# Mutations in a minibinder against ribosomal-protein-alanine N-acetyltransferase

The starting design is an 80-residue minibinder that rests its strands and a helix against ribosomal-protein-alanine N-acetyltransferase from Acidobacteriaceae. All structures and binding outcomes here are computed predictions, not laboratory measurements.

Target sequence: MFRIRRIEREDLDQLFALDKRCFRPGIAYSKSELAYFLNHSRSLTYAAVDASESILGFAIAESKLEQGRRIGHIVTIDVDPSLRRQGIGQRLMQEMIEGLRAQRAVAIRLEVAVDNLEAQSFYRKLGFTPTGRIPDFYMGTLDALTMECSLESAPDSFS

Starting design: GELKVYYPGEVEGEEIYVFEGYIKIKHIKELHEIIREYLGEKANYMTLPGSGGEILFRLFVAKEDVSQELLDALRELVNR

Computed backbone of the complex, before any changes:
Amino acid sequence: MFRIRRIEREDLDQLFALDKRCFRPGIAYSKSELAYFLNHSRSLTYAAVDASESILGFAIAESKLEQGRRIGHIVTIDVDPSLRRQGIGQRLMQEMIEGLRAQRAVAIRLEVAVDNLEAQSFYRKLGFTPTGRIPDFYMGTLDALTMECSLESAPDSFS
Amino acid sequence: GELKVYYPGEVEGEEIYVFEGYIKIKHIKELHEIIREYLGEKANYMTLPGSGGEILFRLFVAKEDVSQELLDALRELVNR
């Protein structure tokens, strides 16, 4: 079993190690990048932890104004590869959506590698729809699919 | 466009500058090339969707790695 809590500074080493297990070099984040998000006032940071406070997954988002509209952006959502399909990713995303709504974001955007079909399917089930494709987005060699989920009229059942 | 540069303070005891700008999507490959040229394979940066055929980049640069040549290359790209 796991619970969701906010990320704390003491988590940084675990976050970095987990991110390296989740993503190949060139996509995984440095400690400095992760620390930046932990200290940024607009960043939303959540961890899924077990009873031992081991981090099983985490999610980071931020928001920015774009022409007067606040847009959320999923920086990353990581789940330990050995623990997938246990609802961790869905639970983290639910917390993220609630946090972004509290910041008055009107939409959430993300990028996902065009060859990451599992992640694409996960996002579609959560209400994201494709909005475009950016050539060479990752490492100058791998395209990203862009996706968006509107928050302006989301029903109470699930956003 | 504009290249924004700011200093959010020390991160893990290291002074890190953040460079942000918008570029046209067609320049993404050149963005990667510029970053690799000046900062190497382990450069820390991200790209985020923008609007109107642009993307936002955010580059994390240690103080000792900041150079005028890097700034000039990025400014030229954001204004292209």

Binder Tyr6, Val18, Arg58 and Phe60 gather around Tyr36 on a target helix. The binder's third strand runs from target Tyr29 and Phe37 to target His73 and Glu111, while its helix lies along the target loop spanning Asp136 to Gly140. Each step mutates the reference, meaning the best design so far, and is compared with it.

Step 1. Binder Glu12, a loop residue lying against target Leu12, is mutated to Tyr. In the prediction, the variant looks like a far better binder and becomes the reference. Tyr12 keeps the leucine contact, leans on target Lys31, and hydrogen bonds to target Asp13 and Lys31. The ring probably covers the nonpolar parts of this patch better, while a neutral hydroxyl suits the nearby aspartate more than a carboxylate does.

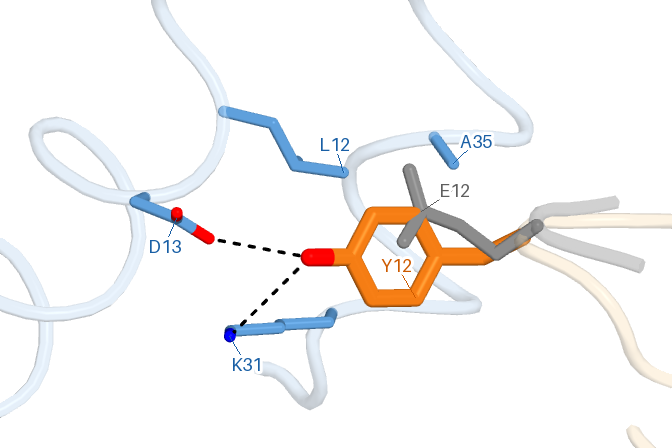
Binder Glu12 to Tyr beside target Leu12, Asp13, Lys31 and Ala35, with the old side chain gray, the new one orange and target residues blue. These views use one predicted model apiece and draw its polar contacts as dashes; only those that persist from model to model count as bonds in the text.

Step 2. Binder His32 to Arg is combined with Leu48 to Tyr. His32, in the helix, contacts target Met139 and Gly140 and hydrogen bonds to the backbone of Phe137 and Gly140; Leu48, in the third strand, touches target His73. Once both mutations are made, the predicted interaction is severely undermined, and neither is kept. Tyr48 adds a hydrogen bond to target Glu62, but both Arg32 and binder Lys29 lack the earlier bonds to Gly140. The larger side chains may unsettle a close fit, though their effects cannot be separated.

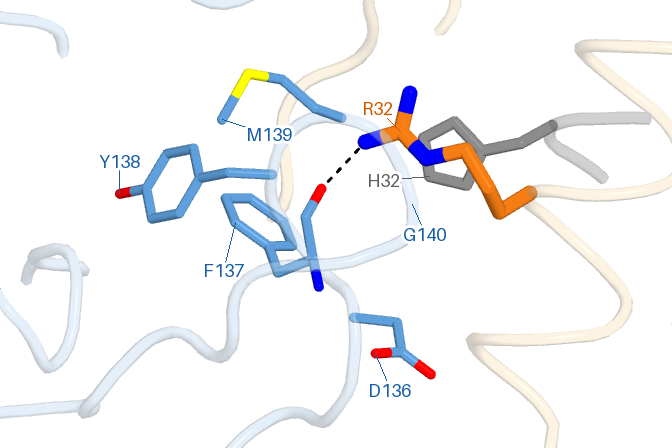
Binder His32 to Arg beside the target loop from Asp136 to Gly140.

Step 3. Binder Tyr6, which hydrogen bonds from the first strand to target Tyr36, becomes Ser. Engineered into the reference, the mutation loosens predicted binding and is dropped. Ser6 makes no lasting target contact, and binder Asn44 loses its packing against target Ser30. Serine retains a hydroxyl but is probably too short to deliver it to the target tyrosine.

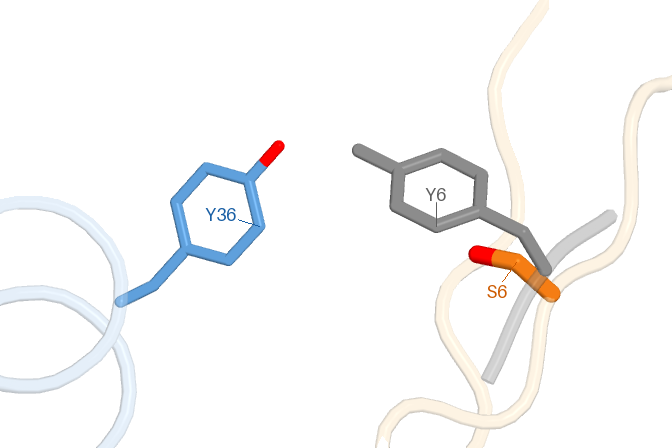
Binder Tyr6 to Ser, shown with target Tyr36.

Step 4. Binder Asn44, in a loop resting on target Ser30 and Glu33, becomes Gln. Upon this mutation, the complex is predicted to form much less readily, so Asn44 stays. Gln44 touches the same residues and hydrogen bonds to Ser30, while binder Ile25 loses contact with target Pro135. These contacts do not explain so large a penalty, although the extra methylene may be hard to accommodate.

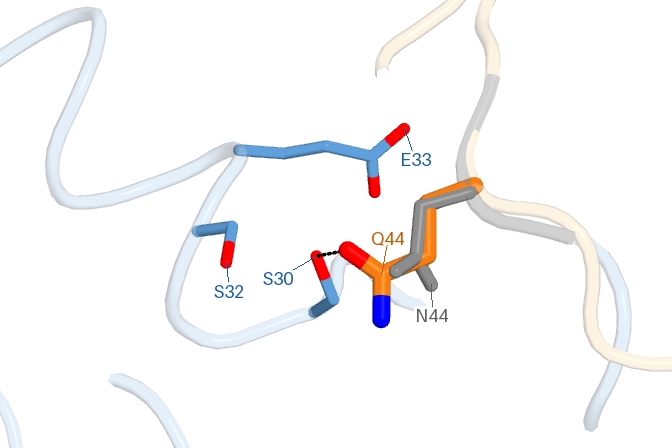
Binder Asn44 to Gln near target Ser30, Ser32 and Glu33.

Step 5. Binder Tyr45 to Asn is paired with Gly50 to Leu. The backbone of loop residue Tyr45 hydrogen bonds to target Glu33, whereas Gly50, in the third strand, has no regular partner. The predicted effect on binding is favorable, and both mutations enter the reference. Asn45 only grazes target Gly26 and Phe137, but Leu50 packs against target Glu66. Binder Ser51 now hydrogen bonds to that glutamate, and binder Pro49 reaches target Ile134. Firmer anchoring of this strand end may outweigh the hydrogen bonds lost elsewhere, but neither mutation can be credited alone.

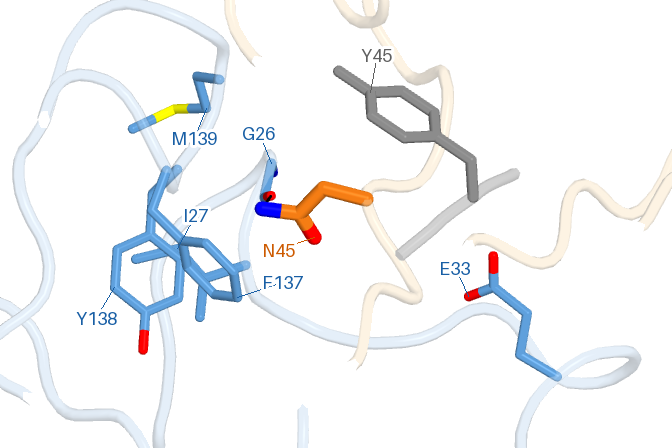
Binder Tyr45 to Asn among target residues including Gly26, Glu33 and Phe137.

Step 6. Binder His32 to Ile accompanies Asn45 to Ile. His32 lies on target Met139 and Gly140 and bonds to the Phe137 backbone, while Asn45 brushes target Gly26 and Phe137. As modelled, the variant looks like a worse binder than the reference and is set aside. Ile32 preserves the packing without the hydrogen bond, and Ile45 scarcely reaches target Glu33. Binder Ile28 and Lys29 also lose contacts with the target loop, suggesting that its exposed backbone prefers a polar partner at binder position 32, although Ile45 may contribute.

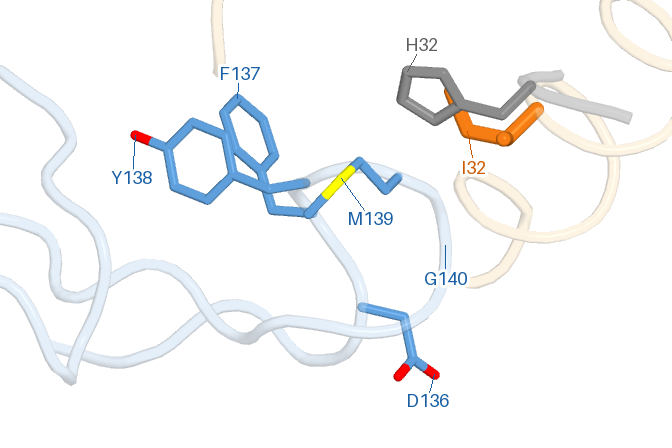
Binder His32 to Ile, shown with target Asp136 through Gly140.

Step 7. Binder Arg58, in the fourth strand, becomes Tyr. The arginine packs against and hydrogen bonds to target Tyr36 and forms a salt bridge with target Glu62, but sits near the like charge of target Lys64. Once the mutation is made, the computed interaction is roughly preserved, and the reference keeps Arg58. Tyr58 makes only glancing contact with Tyr36 and Lys64. Relief of charge repulsion may offset the loss of the arginine's attractive contacts.

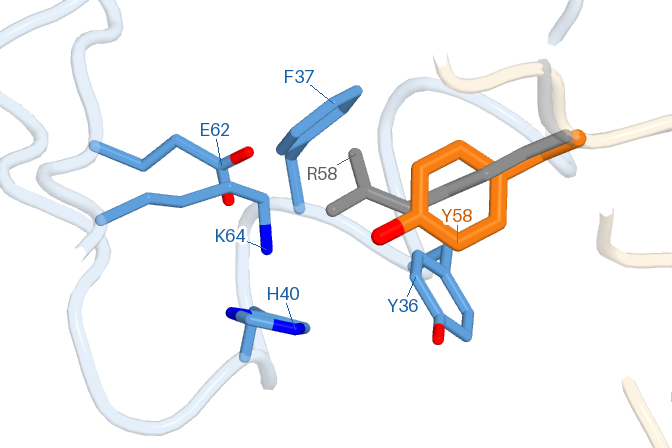
Binder Arg58 to Tyr among target Tyr36, Phe37, His40, Glu62 and Lys64.

Step 8. Binder Leu50, which rests against target Glu66, becomes Arg. Introduced into the reference, the mutation is predicted to loosen binding and is not retained. Despite its opposite charge, Arg50 hardly meets Glu66, and binder Ser51 loses its backbone bond to that residue and its bond to target Arg109. Hydrogen bonds gained elsewhere apparently do not compensate. Leucine's compact packing probably seats the strand end better than a long, flexible, charged side chain.

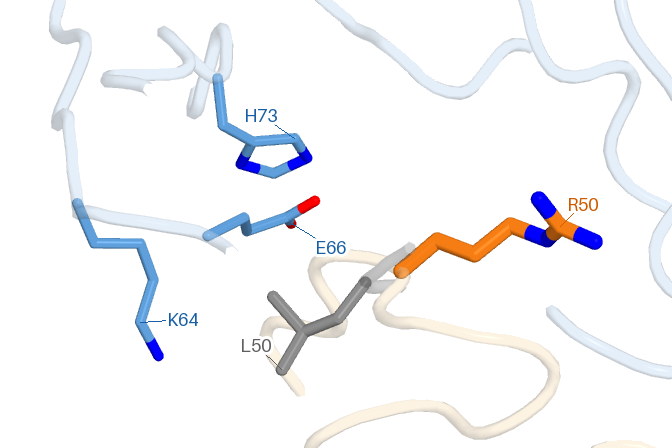
Binder Leu50 to Arg near target Lys64, Glu66 and His73.

Step 9. Binder His32 to Ile is combined with Ile55 to Phe. His32 bonds to the backbone of target Phe137, the residue that Ile55 contacts from the fourth strand. With these mutations, the complex is expected to form far less readily, and the reference stands. Ile32 again packs without hydrogen bonding, Phe55 finds no stable contact, and binder Ile28 and Lys29 lose some of their hold on the target loop. Weakening both helix and strand contacts around Phe137 may account for the size of the loss.

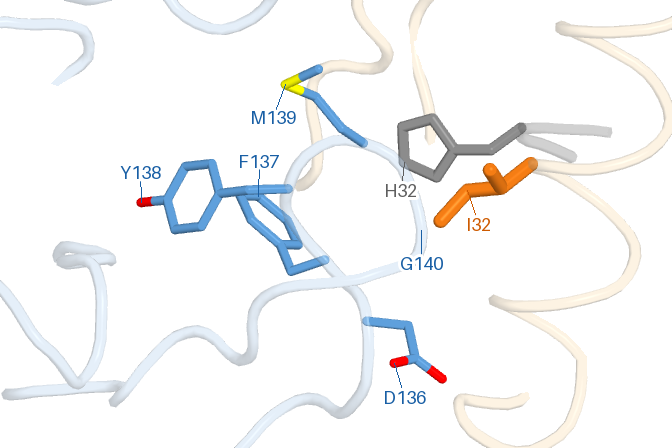
Binder His32 to Ile next to target Asp136, Phe137, Tyr138, Met139 and Gly140.

Step 10. Binder Asn45 to Phe is made together with Leu50 to Ser. Asn45 lightly touches target Gly26 and Phe137, and Leu50 lies against target Glu66. The computed verdict on binding is unfavorable, so both are discarded. Phe45 restores a backbone hydrogen bond to target Glu33, but Ser50 has no persistent contact. Binder Pro49 leaves target Ile134 and Phe137, and binder Ser51 loses a bond to Glu66. This is consistent with leucine supporting its neighbors, though Phe45 may share responsibility.

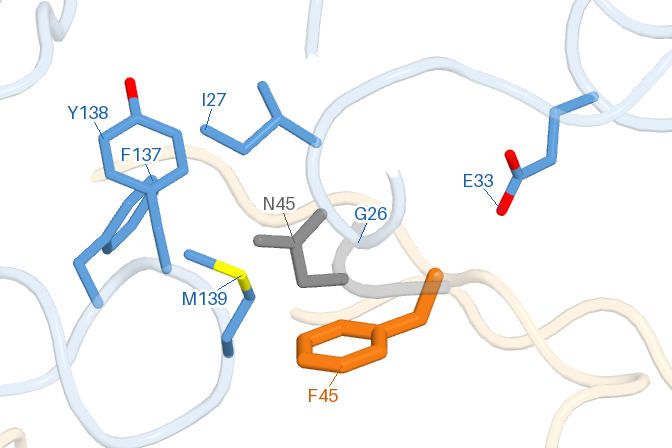
Binder Asn45 to Phe with nearby target residues, including Gly26, Glu33 and Phe137.

Step 11. Binder Ile25 to Thr is paired with Leu50 to Met. Ile25, in the helix, just reaches target Ile134, while Leu50 contacts target Glu66. The variant looks like a weaker binder in the prediction, and the reference is unchanged. Thr25 settles against Ile134, but Met50 holds no consistent contact, the binder shifts, and its Met46 parts from target Tyr29 and Glu33. Nonpolar character alone may be insufficient at position 50, although either mutation could cause the movement.

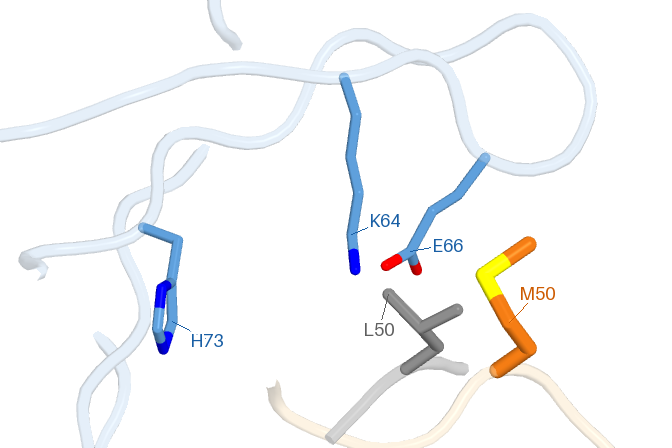
Binder Leu50 to Met, shown with target Lys64, Glu66 and His73.

Step 12. Binder Met46, a third-strand residue touching target Tyr29, Glu33 and Phe37, becomes Val. With the mutation in place, the predicted interaction is about as strong as before, and Met46 remains in the reference. Val46 still meets the aromatic residues, though both it and binder Asn44 lose contact with Glu33. A smaller nonpolar side chain that suits a strand appears sufficient for this aromatic patch.

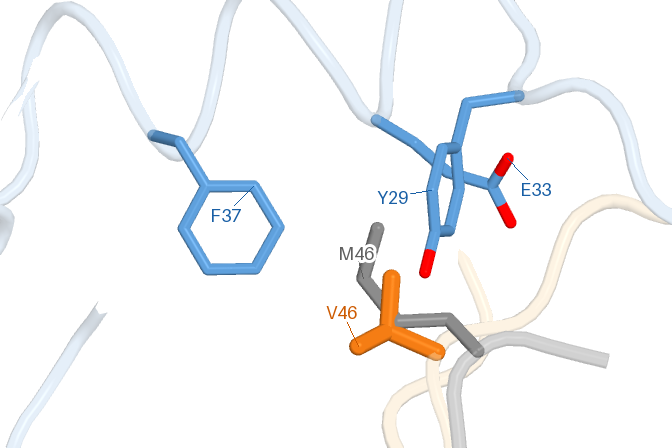
Binder Met46 to Val beside target Tyr29, Glu33 and Phe37.

Step 13. Binder Pro49, which contacts target Glu111, Ile134 and Phe137 from the third strand, becomes Ser. Built into the reference, the mutation tightens predicted binding and is carried forward. The binder repositions, with Ser49 against target His73. Binder Asn45 gains a hydrogen bond to target Ser30, binder His32 regains its bond to the target Gly140 backbone, and binder Thr47 replaces Met46 against target Tyr29. Proline restricts the backbone and lacks an amide hydrogen, so removing it may let the strand settle into a better alignment.

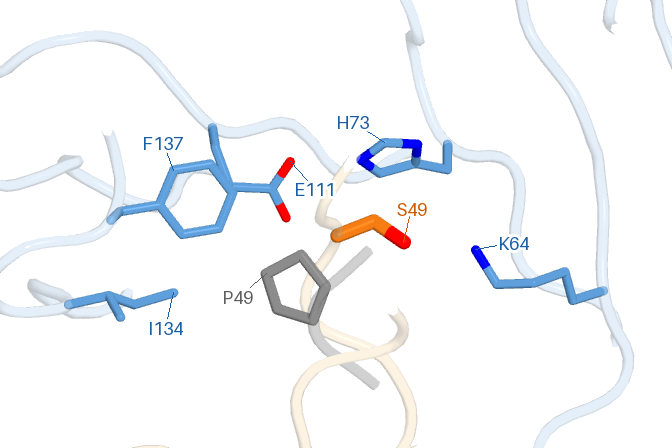
Binder Pro49 to Ser among target Lys64, His73, Glu111, Ile134 and Phe137.

Step 14. Ile28 to Trp and His32 to Phe are made in the binder helix. Ile28 lies against target Asp136 and Phe137, and His32 bonds to the backbone of target Phe137 and Gly140. Upon these mutations, the modelled complex forms much less readily, and neither is adopted. The binder cannot be placed reliably, so no new contacts can be described. Plausibly, the bulky rings crowd the target loop while removing the histidine's hydrogen bonds.

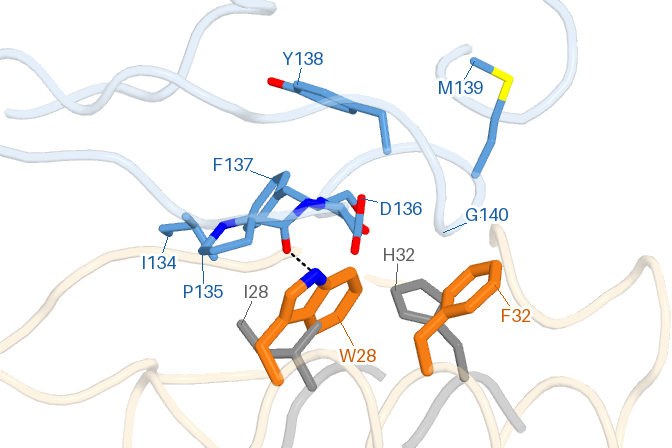
Binder Ile28 to Trp and His32 to Phe, shown with target Ile134 through Gly140.

Step 15. Binder Pro8 to Ser, in the first strand, accompanies Ile35 to Ala, in the helix. Neither original residue consistently touches the target. Evaluated for binding, the pair is predicted to be favorable and joins the reference. Ser8 skims target Tyr36, and Ala35 stays out of contact. Binder Val11 gains packing against target Lys31, while binder Thr47 loses a backbone bond to target Glu33. These small changes do not explain the gain, which might reflect an adjustment within the binder from either mutation.

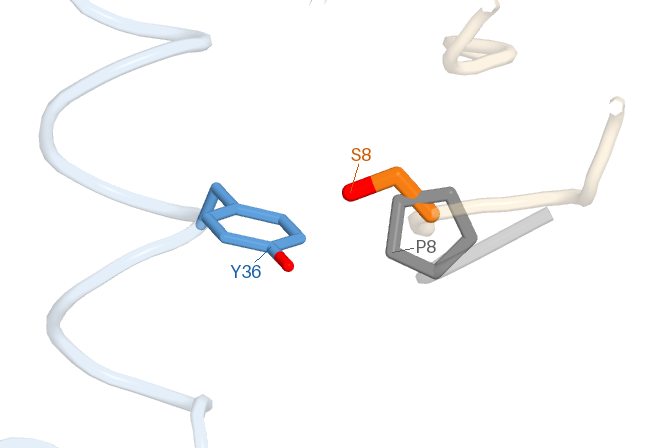
Binder Pro8 to Ser near target Tyr36.

Step 16. Binder Glu10, a first-strand residue in marginal contact with target Arg9, becomes Lys. In the prediction, the variant looks like neither a better nor a worse binder, so the reference keeps Glu10. Lys10 has no sustained target contact. The position is probably too peripheral for a charge reversal to matter.

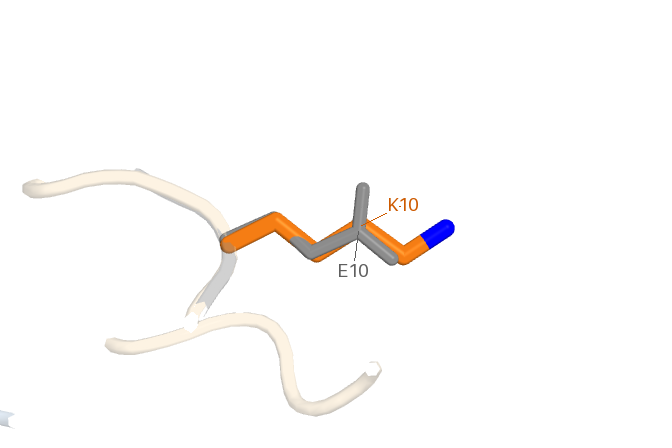
Binder Glu10 to Lys, with no target residue near enough to be drawn.

The best design is the reference from step 15, which is predicted to bind far better than the start. It carries Pro8 to Ser, Glu12 to Tyr, Ile35 to Ala, Tyr45 to Asn, Pro49 to Ser and Gly50 to Leu.

Final design: GELKVYYSGEVYGEEIYVFEGYIKIKHIKELHEIAREYLGEKANNMTLSLSGGEILFRLFVAKEDVSQELLDALRELVNR

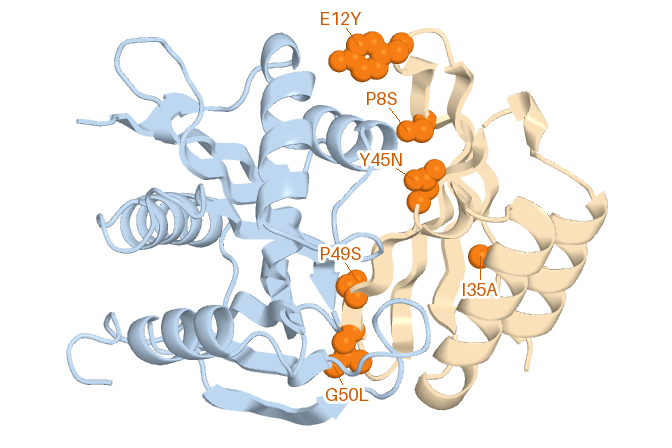
The whole final complex, with the target pale blue, the binder pale orange and side chains that differ from the start as orange spheres.

Against the target's helices, the predictions favor tyrosine at binder positions 6 and 12, where a ring carrying a hydroxyl can both pack and hydrogen bond. Binder Tyr6 joins Val18, Arg58 and Phe60 around target Tyr36, and binder Tyr12 engages target Leu12, Asp13 and Lys31. Against the target loop from Asp136 to Gly140, they favor keeping binder Ile28 for packing and His32 for bonds to the backbone. In and just before the third strand, they favor asparagine at 44 and 45, serine over proline at 49, and leucine at 50. In the final model, binder Leu50 rests on target Ile134 while binder Ser51 bonds to target Glu66.

The predictions tolerate Lys10, Val46 and Tyr58 in the binders where each is tried. They argue against shortening binder Tyr6, lengthening Asn44 or exchanging Leu50 for arginine. On the evidence of paired mutations, they also discourage other replacements of Leu50, loss of His32, and large aromatic side chains at binder positions 28, 48 and 55.